# Mutating a nanobody against a Bacillota glutamate racemase

The target was glutamate racemase from Bacillota, an enzyme that supplies D-glutamate for the bacterial cell wall. The binding site was largely helical, with nonpolar side chains alongside polar and charged ones.

Target sequence: MDNRPVGFMDSGVGGLTVVKMAQKLLPNEEIVFIGDEARMPYGPRPTEEVVEFSKQMAAFLISKNVKALVIACNTATSAAYEILQKELSIPVIGVILPGAMAAAEQTKNNKVGVIATLGTIKSNIYPKTLKTIQYSIESYPLACQEFVEIAEKNELDTPETRVVVENKLKEFKQDQIDTLILGCTHFPLLSKNIQRAVGDEVTLIDPGVETSKQLKNLLEDQDMLRDEKLEINDRYYSTGNLVEFENVARNFLEKEIVVQQVKIN

Starting nanobody (the binder): EVQLVESGGGVVQPGGSLRLSCAASGSLGGYIIRAWYRQAPGKQRELVALIPSGYLSYSADSVKGRFTISRVNAKDTVYLQMNSLRPEDTALYYCYMFYTYGGGPEDYWGQGTLVTVSS

This is the structural model for those sequences.
């Protein structure tokens, strides 16, 4: 039993997609979340810069006495997972393999799309992971950096957003994908438009769902579950402007939350 | 530069056990896929198991329930515990690493360690 909170970090508001699933699977756990809004987007940044920012977010969460750290950001996982895992004395969980395994199990025609930030696409980690699981899979990676900005501004359901998403994703019909990995925490917020653009026959894979299952298994296997009798006081932090963050968070989590602004550099 | 060194291979009777180790040298960052492959005489190299972290792993159907891949997070060492060994498990076993930090994706292979299962 361990009553310390679980820490979640992301480059922006998209990490709440992982937090929501974790809260559903682990309703008795206390959550501490940080989004690095002041320095998003991470996708176009050099790897070394993403590592430094990820270390600063991790140090902040450590200062809140977390028992485990979840790197919800695909870009930050790709850049910093191994370094954080080695430097920290608590368990570190990233994304990527859980989503790739789900996609490999789901696909029937072995044609799997991957949308992600520029940094995640350049790392080639999703295509390599898929090929390692099942060599017959053909991967179709596509950088969708503009979707991050759309989601951060809460512009999820505008005519302009619909056109941008449809135009960006239209090539997947030529590729005949049957499965699409949403390789960024922001992309599930756009799932309605993404689904419309790729067609109803394409299964969307949210790595956050599978990562939350991995967190649950870790806490159970290591006897780290929180005492059910304790009150829960979830805490949400941002390094940037709170207005757009609170609007997206309120709508997506379907509850009022208070977000505190912090400096972590 | 990453170098992979396997150990723990040998000769064992059917039903026996072996534990393979793969030590990685060099500074590792980013995200790493770690795996074991095997190549039996006259056959293609095949995946046995993979693990990107200490908490989630995958094993091929042919070895599921008998072989377990593992890693301690603080170590640069990956293990393959092989139980209930069969003659068809006889193969050269390779450590594999895919590495994503810095100058782009890179694949690394060990030299292999031989496992012979014979009565």

Residues were numbered sequentially along each chain, not by an antibody scheme. All structures and binding changes came from computational prediction, and none was measured in the lab. Each mutant was made from and compared with the baseline, the best design up to that point.

## 1. Positions 55 and 56

Two CDR2 mutations were combined: Y to R at position 55 and L to S at position 56. Y55 had touched target P91, Q214 and L218, while L56 lay against target L97, P98, M101 and Q214. Computed binding fell sharply, and the mutant could not be placed reliably. Losing nonpolar surface was a plausible cause, though neither mutation could be blamed individually.

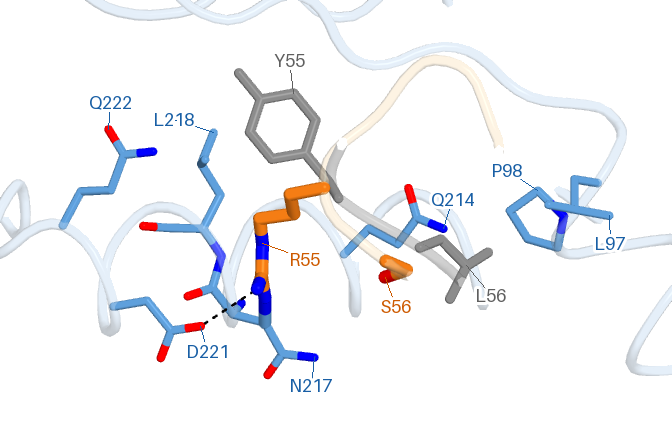
Y to R at position 55 and L to S at position 56 near target L97, Q214 and L218, with old side chains gray, new ones orange and target residues blue. Throughout, dashed lines are the polar contacts of just the one model drawn; the text follows the consensus of the predictions, so the two can differ.

## 2. Position 50

L to F at position 50 changed a CDR2 residue that touched target L97, T132 and I133. Computed binding stayed about level, and the baseline was retained. F50 met the same partners, suggesting that this patch accepted a larger nonpolar group without rewarding it.

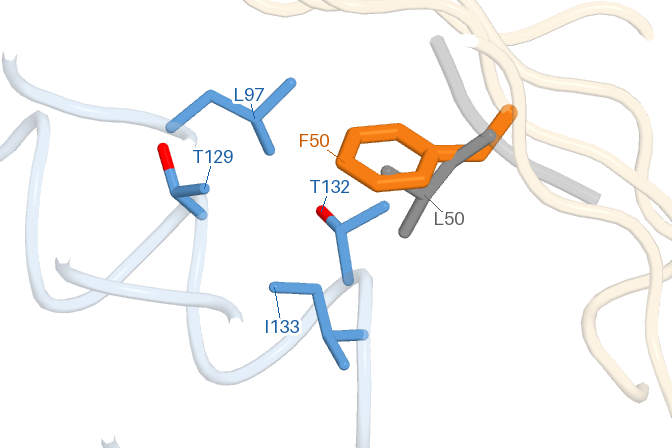
L to F at position 50, with target L97, T132 and I133.

## 3. Positions 33 and 50

This mutant paired I to T at position 33, in CDR1, with L to S at position 50. I33 had rested on target I125 and T129, and L50 on target L97, T132 and I133. The pair was predicted to destabilize the complex severely, leaving no dependable binding arrangement. Both replacements were smaller and more polar, which probably weakened hydrophobic packing.

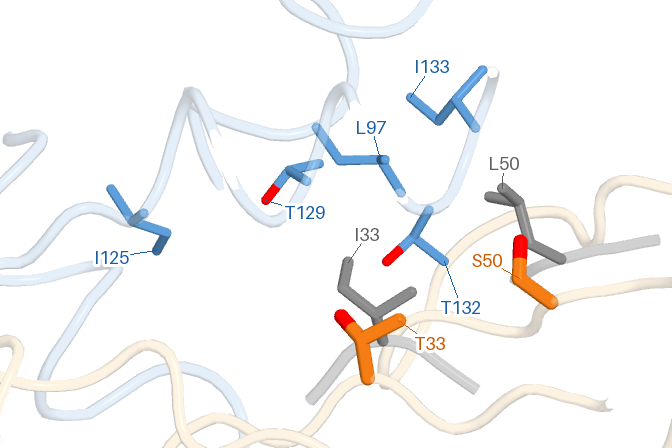
I to T at position 33 and L to S at position 50, with target L97, I125 and I133.

## 4. Position 50

L to N at position 50 put an amide where leucine had met target L97, T132 and I133. Computed binding went down. N50 kept T132 but lost both hydrophobic partners. Together with the tolerated phenylalanine, this suggested that the position needed nonpolar character more than an exact shape.

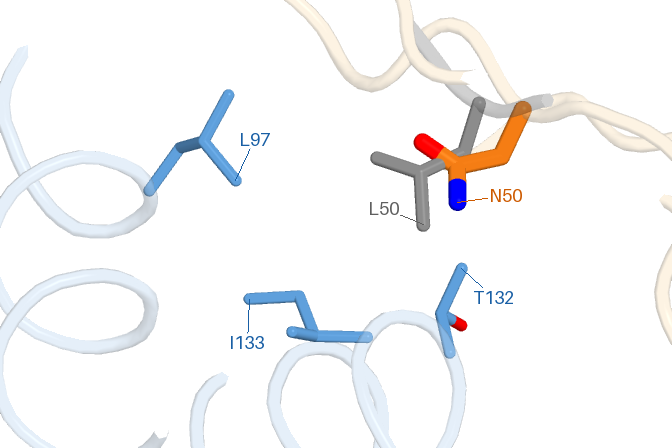
L to N at position 50, with target L97, T132 and I133.

## 5. Position 30

G to H at position 30 added a side chain to CDR1, where the glycine backbone had hydrogen-bonded to the backbone of target A79, Y81 and E82. The mutation was predicted to destabilize the complex. H30 touched target T47, A79 and I83, but of the original bonding partners kept only A79, and binder Y31 lost its backbone bond to target S78. The ring probably hindered close approach of the backbones.

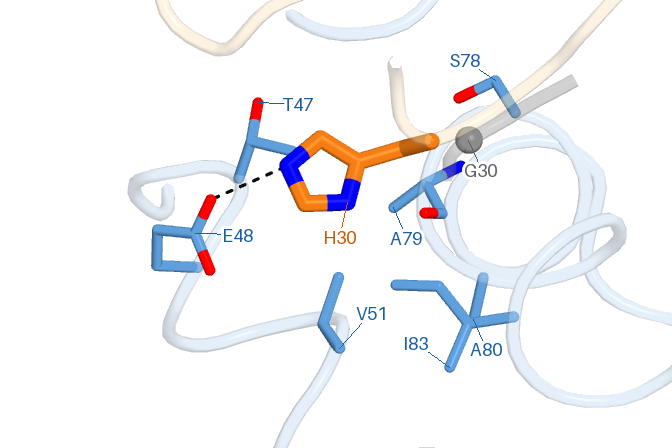
G to H at position 30, with target T47, A79 and I83.

## 6. Position 101

Y to I at position 101 replaced a CDR3 ring that leaned on target T47. Computed binding was essentially unchanged, so the baseline stood. I101 made no persistent target contact, implying that the tyrosine had contributed little.

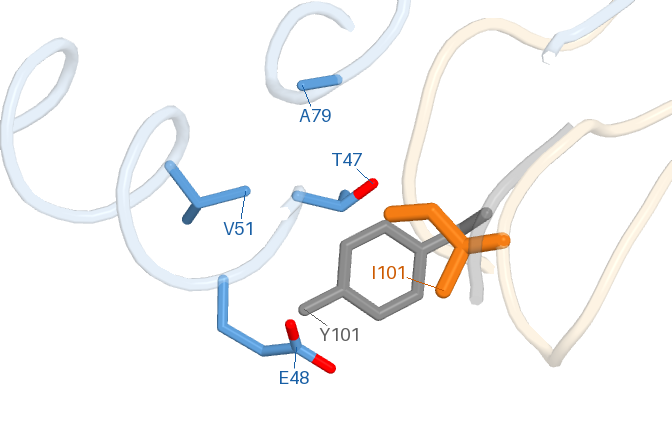
Y to I at position 101, with target T47 and A79.

## 7. Position 31

Y to T at position 31 altered a CDR1 residue that sat among target T77, S78, Y81, I96 and I125 and shared a backbone hydrogen bond with S78. Computed binding declined, and the mutant's placement was uncertain. Threonine was probably too small and polar to fill this pocket.

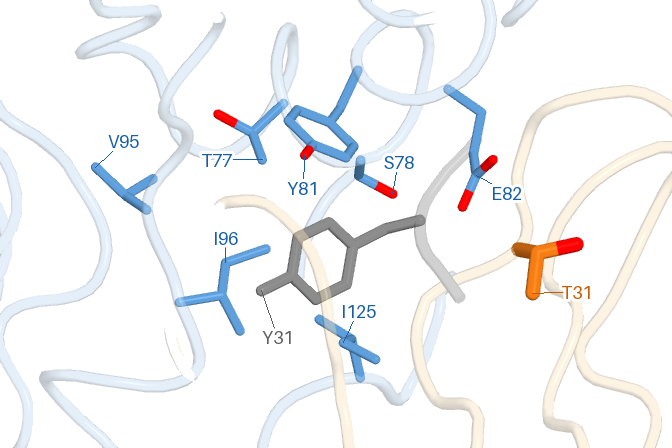
Y to T at position 31, with target S78, Y81, I96 and I125.

## 8. Position 100

T to L at position 100 changed a CDR3 residue that touched target I125 and hydrogen-bonded to the backbone of target S78. The model predicted a less stable complex. L100 contacted target S78, S123 and I125 but had no hydroxyl to make that bond, a loss its added bulk apparently did not repay.

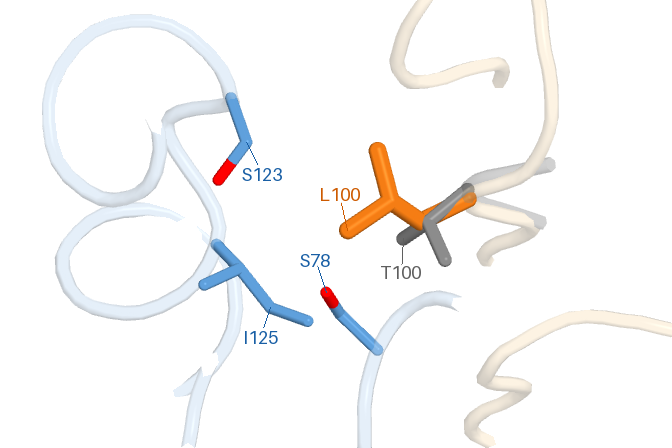
T to L at position 100, with target S78, S123 and I125.

## 9. Position 31

Y to L at position 31 replaced the ring lodged among target T77, S78, Y81, I96 and I125. The mutation was predicted to stabilize the complex, and this mutant became the baseline. L31 kept those contacts and the S78 backbone bond, and also reached target L97. Elsewhere, binder G54 and Y96 gained hydrogen bonds to target Y81 and K128, respectively. Given the threonine result, the pocket appeared to favor a sizeable nonpolar side chain.

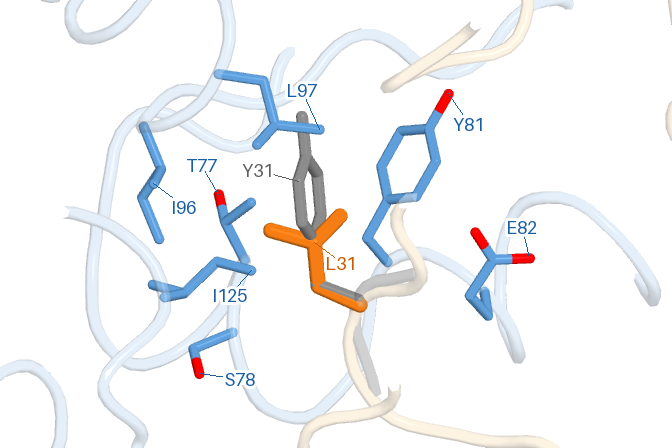
Y to L at position 31, with target Y81, I96, L97 and I125.

## 10. Position 30

G to Q at position 30 was made next, at a glycine whose backbone now bonded to that of target A79 and E82. Computed binding dropped steeply, and no trustworthy arrangement emerged. Even a flexible side chain seemed hard to accommodate here.

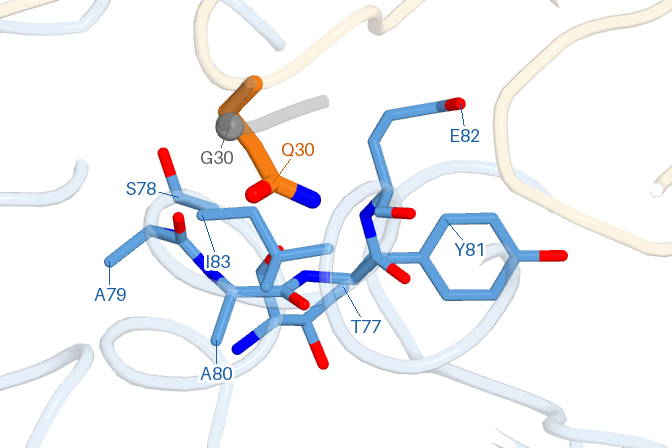
G to Q at position 30, overlaid on the baseline's pose, with target A79, Y81 and E82.

## 11. Position 30

G to T at position 30 placed a short, branched side chain at the same backbone contact with target A79 and E82. This was predicted to destabilize the complex strongly, and the binder's location was unresolved. Since histidine, glutamine and threonine all fared worse, glycine's small size or backbone freedom probably mattered.

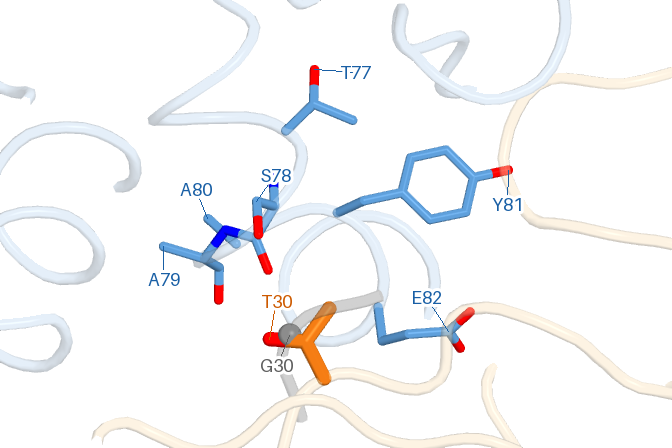
G to T at position 30, overlaid on the baseline's pose, with target A79, Y81 and E82.

## 12. Position 52

P to E at position 52 introduced an acid into CDR2, where proline had touched target L97 and M101. Computed binding went up, and the mutation was carried forward. E52 lay against target L97 and Y81 and hydrogen-bonded to Y81, while binder S53 gained a hydrogen bond to target E82. These polar links may have outweighed binder I33's lost contacts with target I125, K128 and T129.

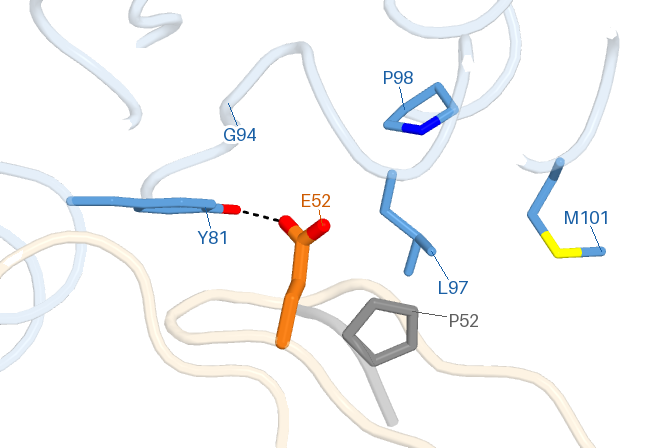
P to E at position 52, with target Y81, L97 and M101.

## 13. Positions 31 and 32

L to F at position 31 was combined with I to V at position 32. In the current baseline, L31 touched target S78, Y81, I96 and I125, and I32 touched target E82. The pair was predicted to stabilize the complex, and both mutations entered the baseline. F31 met the same partners plus target T77 and kept the S78 backbone bond, while V32 stayed against E82. The ring may have filled the pocket better, but neither mutation was tested alone.

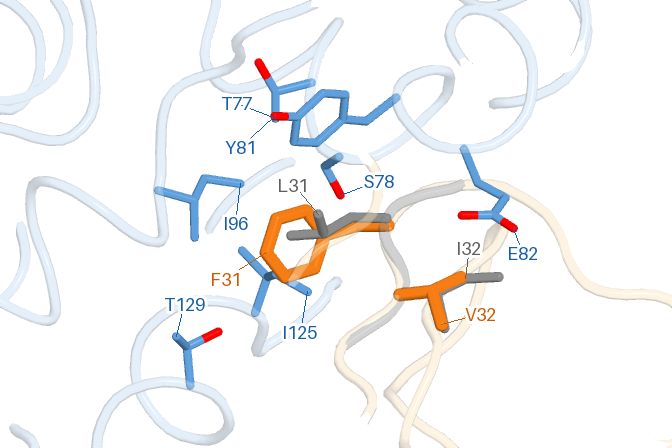
L to F at position 31 and I to V at position 32, with target Y81, E82, I96 and I125.

## 14. Position 107

D to Q at position 107 neutralized a CDR3 residue that formed a salt bridge with target K128. Computed binding decreased. Q107 still hydrogen-bonded to the lysine, so the missing charge attraction was the likely cost.

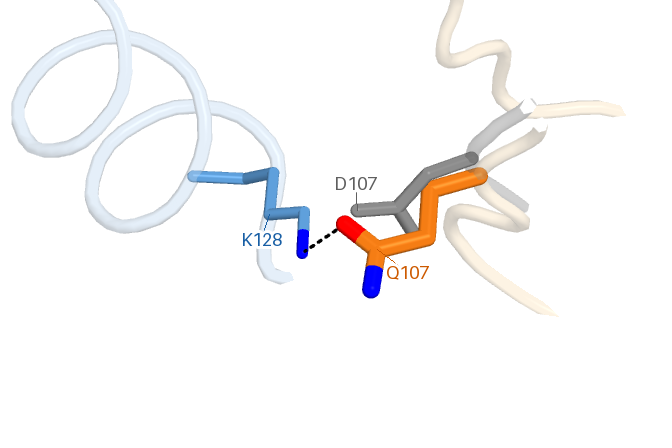
D to Q at position 107, with target K128.

## 15. Position 33

I to T at position 33 was now made alone, at an isoleucine that had come to rest on target L97. A large loss of computed binding followed, and the complex could not be modelled with confidence. A smaller, hydroxyl-bearing side chain probably suited this nonpolar neighbor poorly.

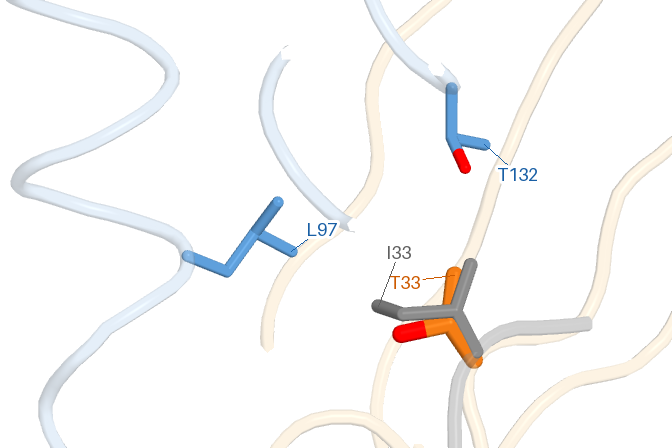
I to T at position 33, overlaid on the baseline's pose, with target L97 and T132.

## 16. Positions 52 and 55

This mutant carried E to R at position 52 and Y to F at position 55. E52 had touched target L97 and hydrogen-bonded to target Y81, while Y55 touched target N217 and L218 and hydrogen-bonded to target D221. The mutations were predicted to destabilize the complex greatly, and no reliable placement was found. The bulky, oppositely charged arginine, the missing tyrosine hydroxyl, or both could have been responsible.

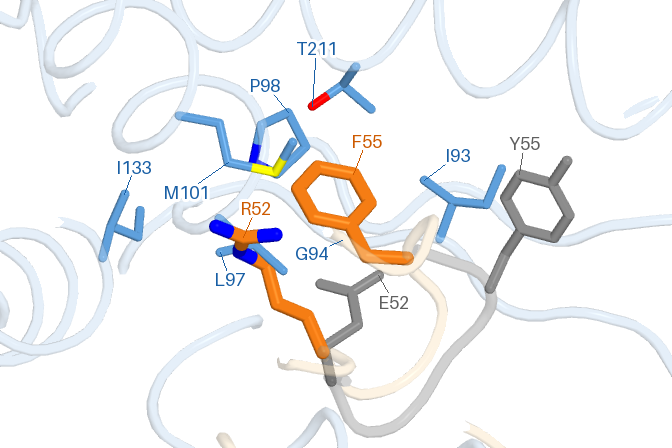
E to R at position 52 and Y to F at position 55, overlaid on the baseline's pose, with target L97, P98 and M101.

## 17. Position 105

P to L at position 105 changed a CDR3 residue lying against target N124 and K128. Computed binding rose, making this mutant the baseline. L105 kept the same partners, binder N73 gained a hydrogen bond to the backbone of target Q85, and binder Y101 left target T47. These contacts did not clearly explain the gain, though removing proline may have let the loop settle differently.

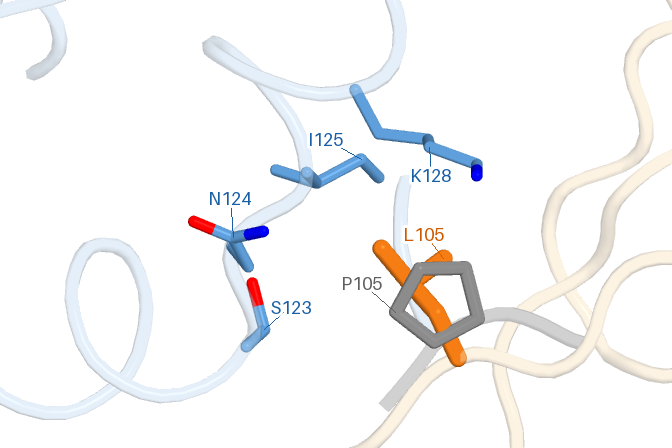
P to L at position 105, with target N124 and K128.

## The best design and what the predictions favored

Mutant 17 was the best overall, with a confidently modelled interface and computed binding far above that of the start. It differed by Y to F at position 31, I to V at position 32, P to E at position 52 and P to L at position 105.

Final nanobody: EVQLVESGGGVVQPGGSLRLSCAASGSLGGFVIRAWYRQAPGKQRELVALIESGYLSYSADSVKGRFTISRVNAKDTVYLQMNSLRPEDTALYYCYMFYTYGGGLEDYWGQGTLVTVSS

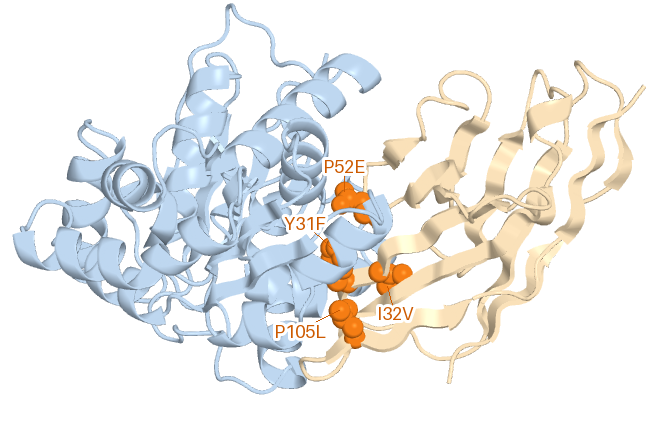
The final complex, with the target pale blue, the binder pale orange and side chains that differ from the start as orange spheres.

The predictions favored a binder with sizeable nonpolar side chains at the center of the site: F or L at position 31 among target Y81, I96 and I125, I at position 33 beside target L97, and L or F at position 50 against target L97 and I133. Leucine was preferred to proline at position 105, while position 101 seemed to matter little.

Around this core, they favored G at position 30 for backbone bonding, E at position 52 for target Y81, T at position 100 for the backbone of target S78, and a negative charge at position 107 for target K128. Binder Y55 and L56 appeared worth keeping, although they were changed only in double mutants. Salt bridges from binder R34 and R71 to target E82 were present in the final model but untested.

The changes to avoid, on these predictions, were adding a side chain at position 30, putting small polar residues at positions 31, 33 or 50, and giving up the hydroxyl at position 100 or the charge at position 107.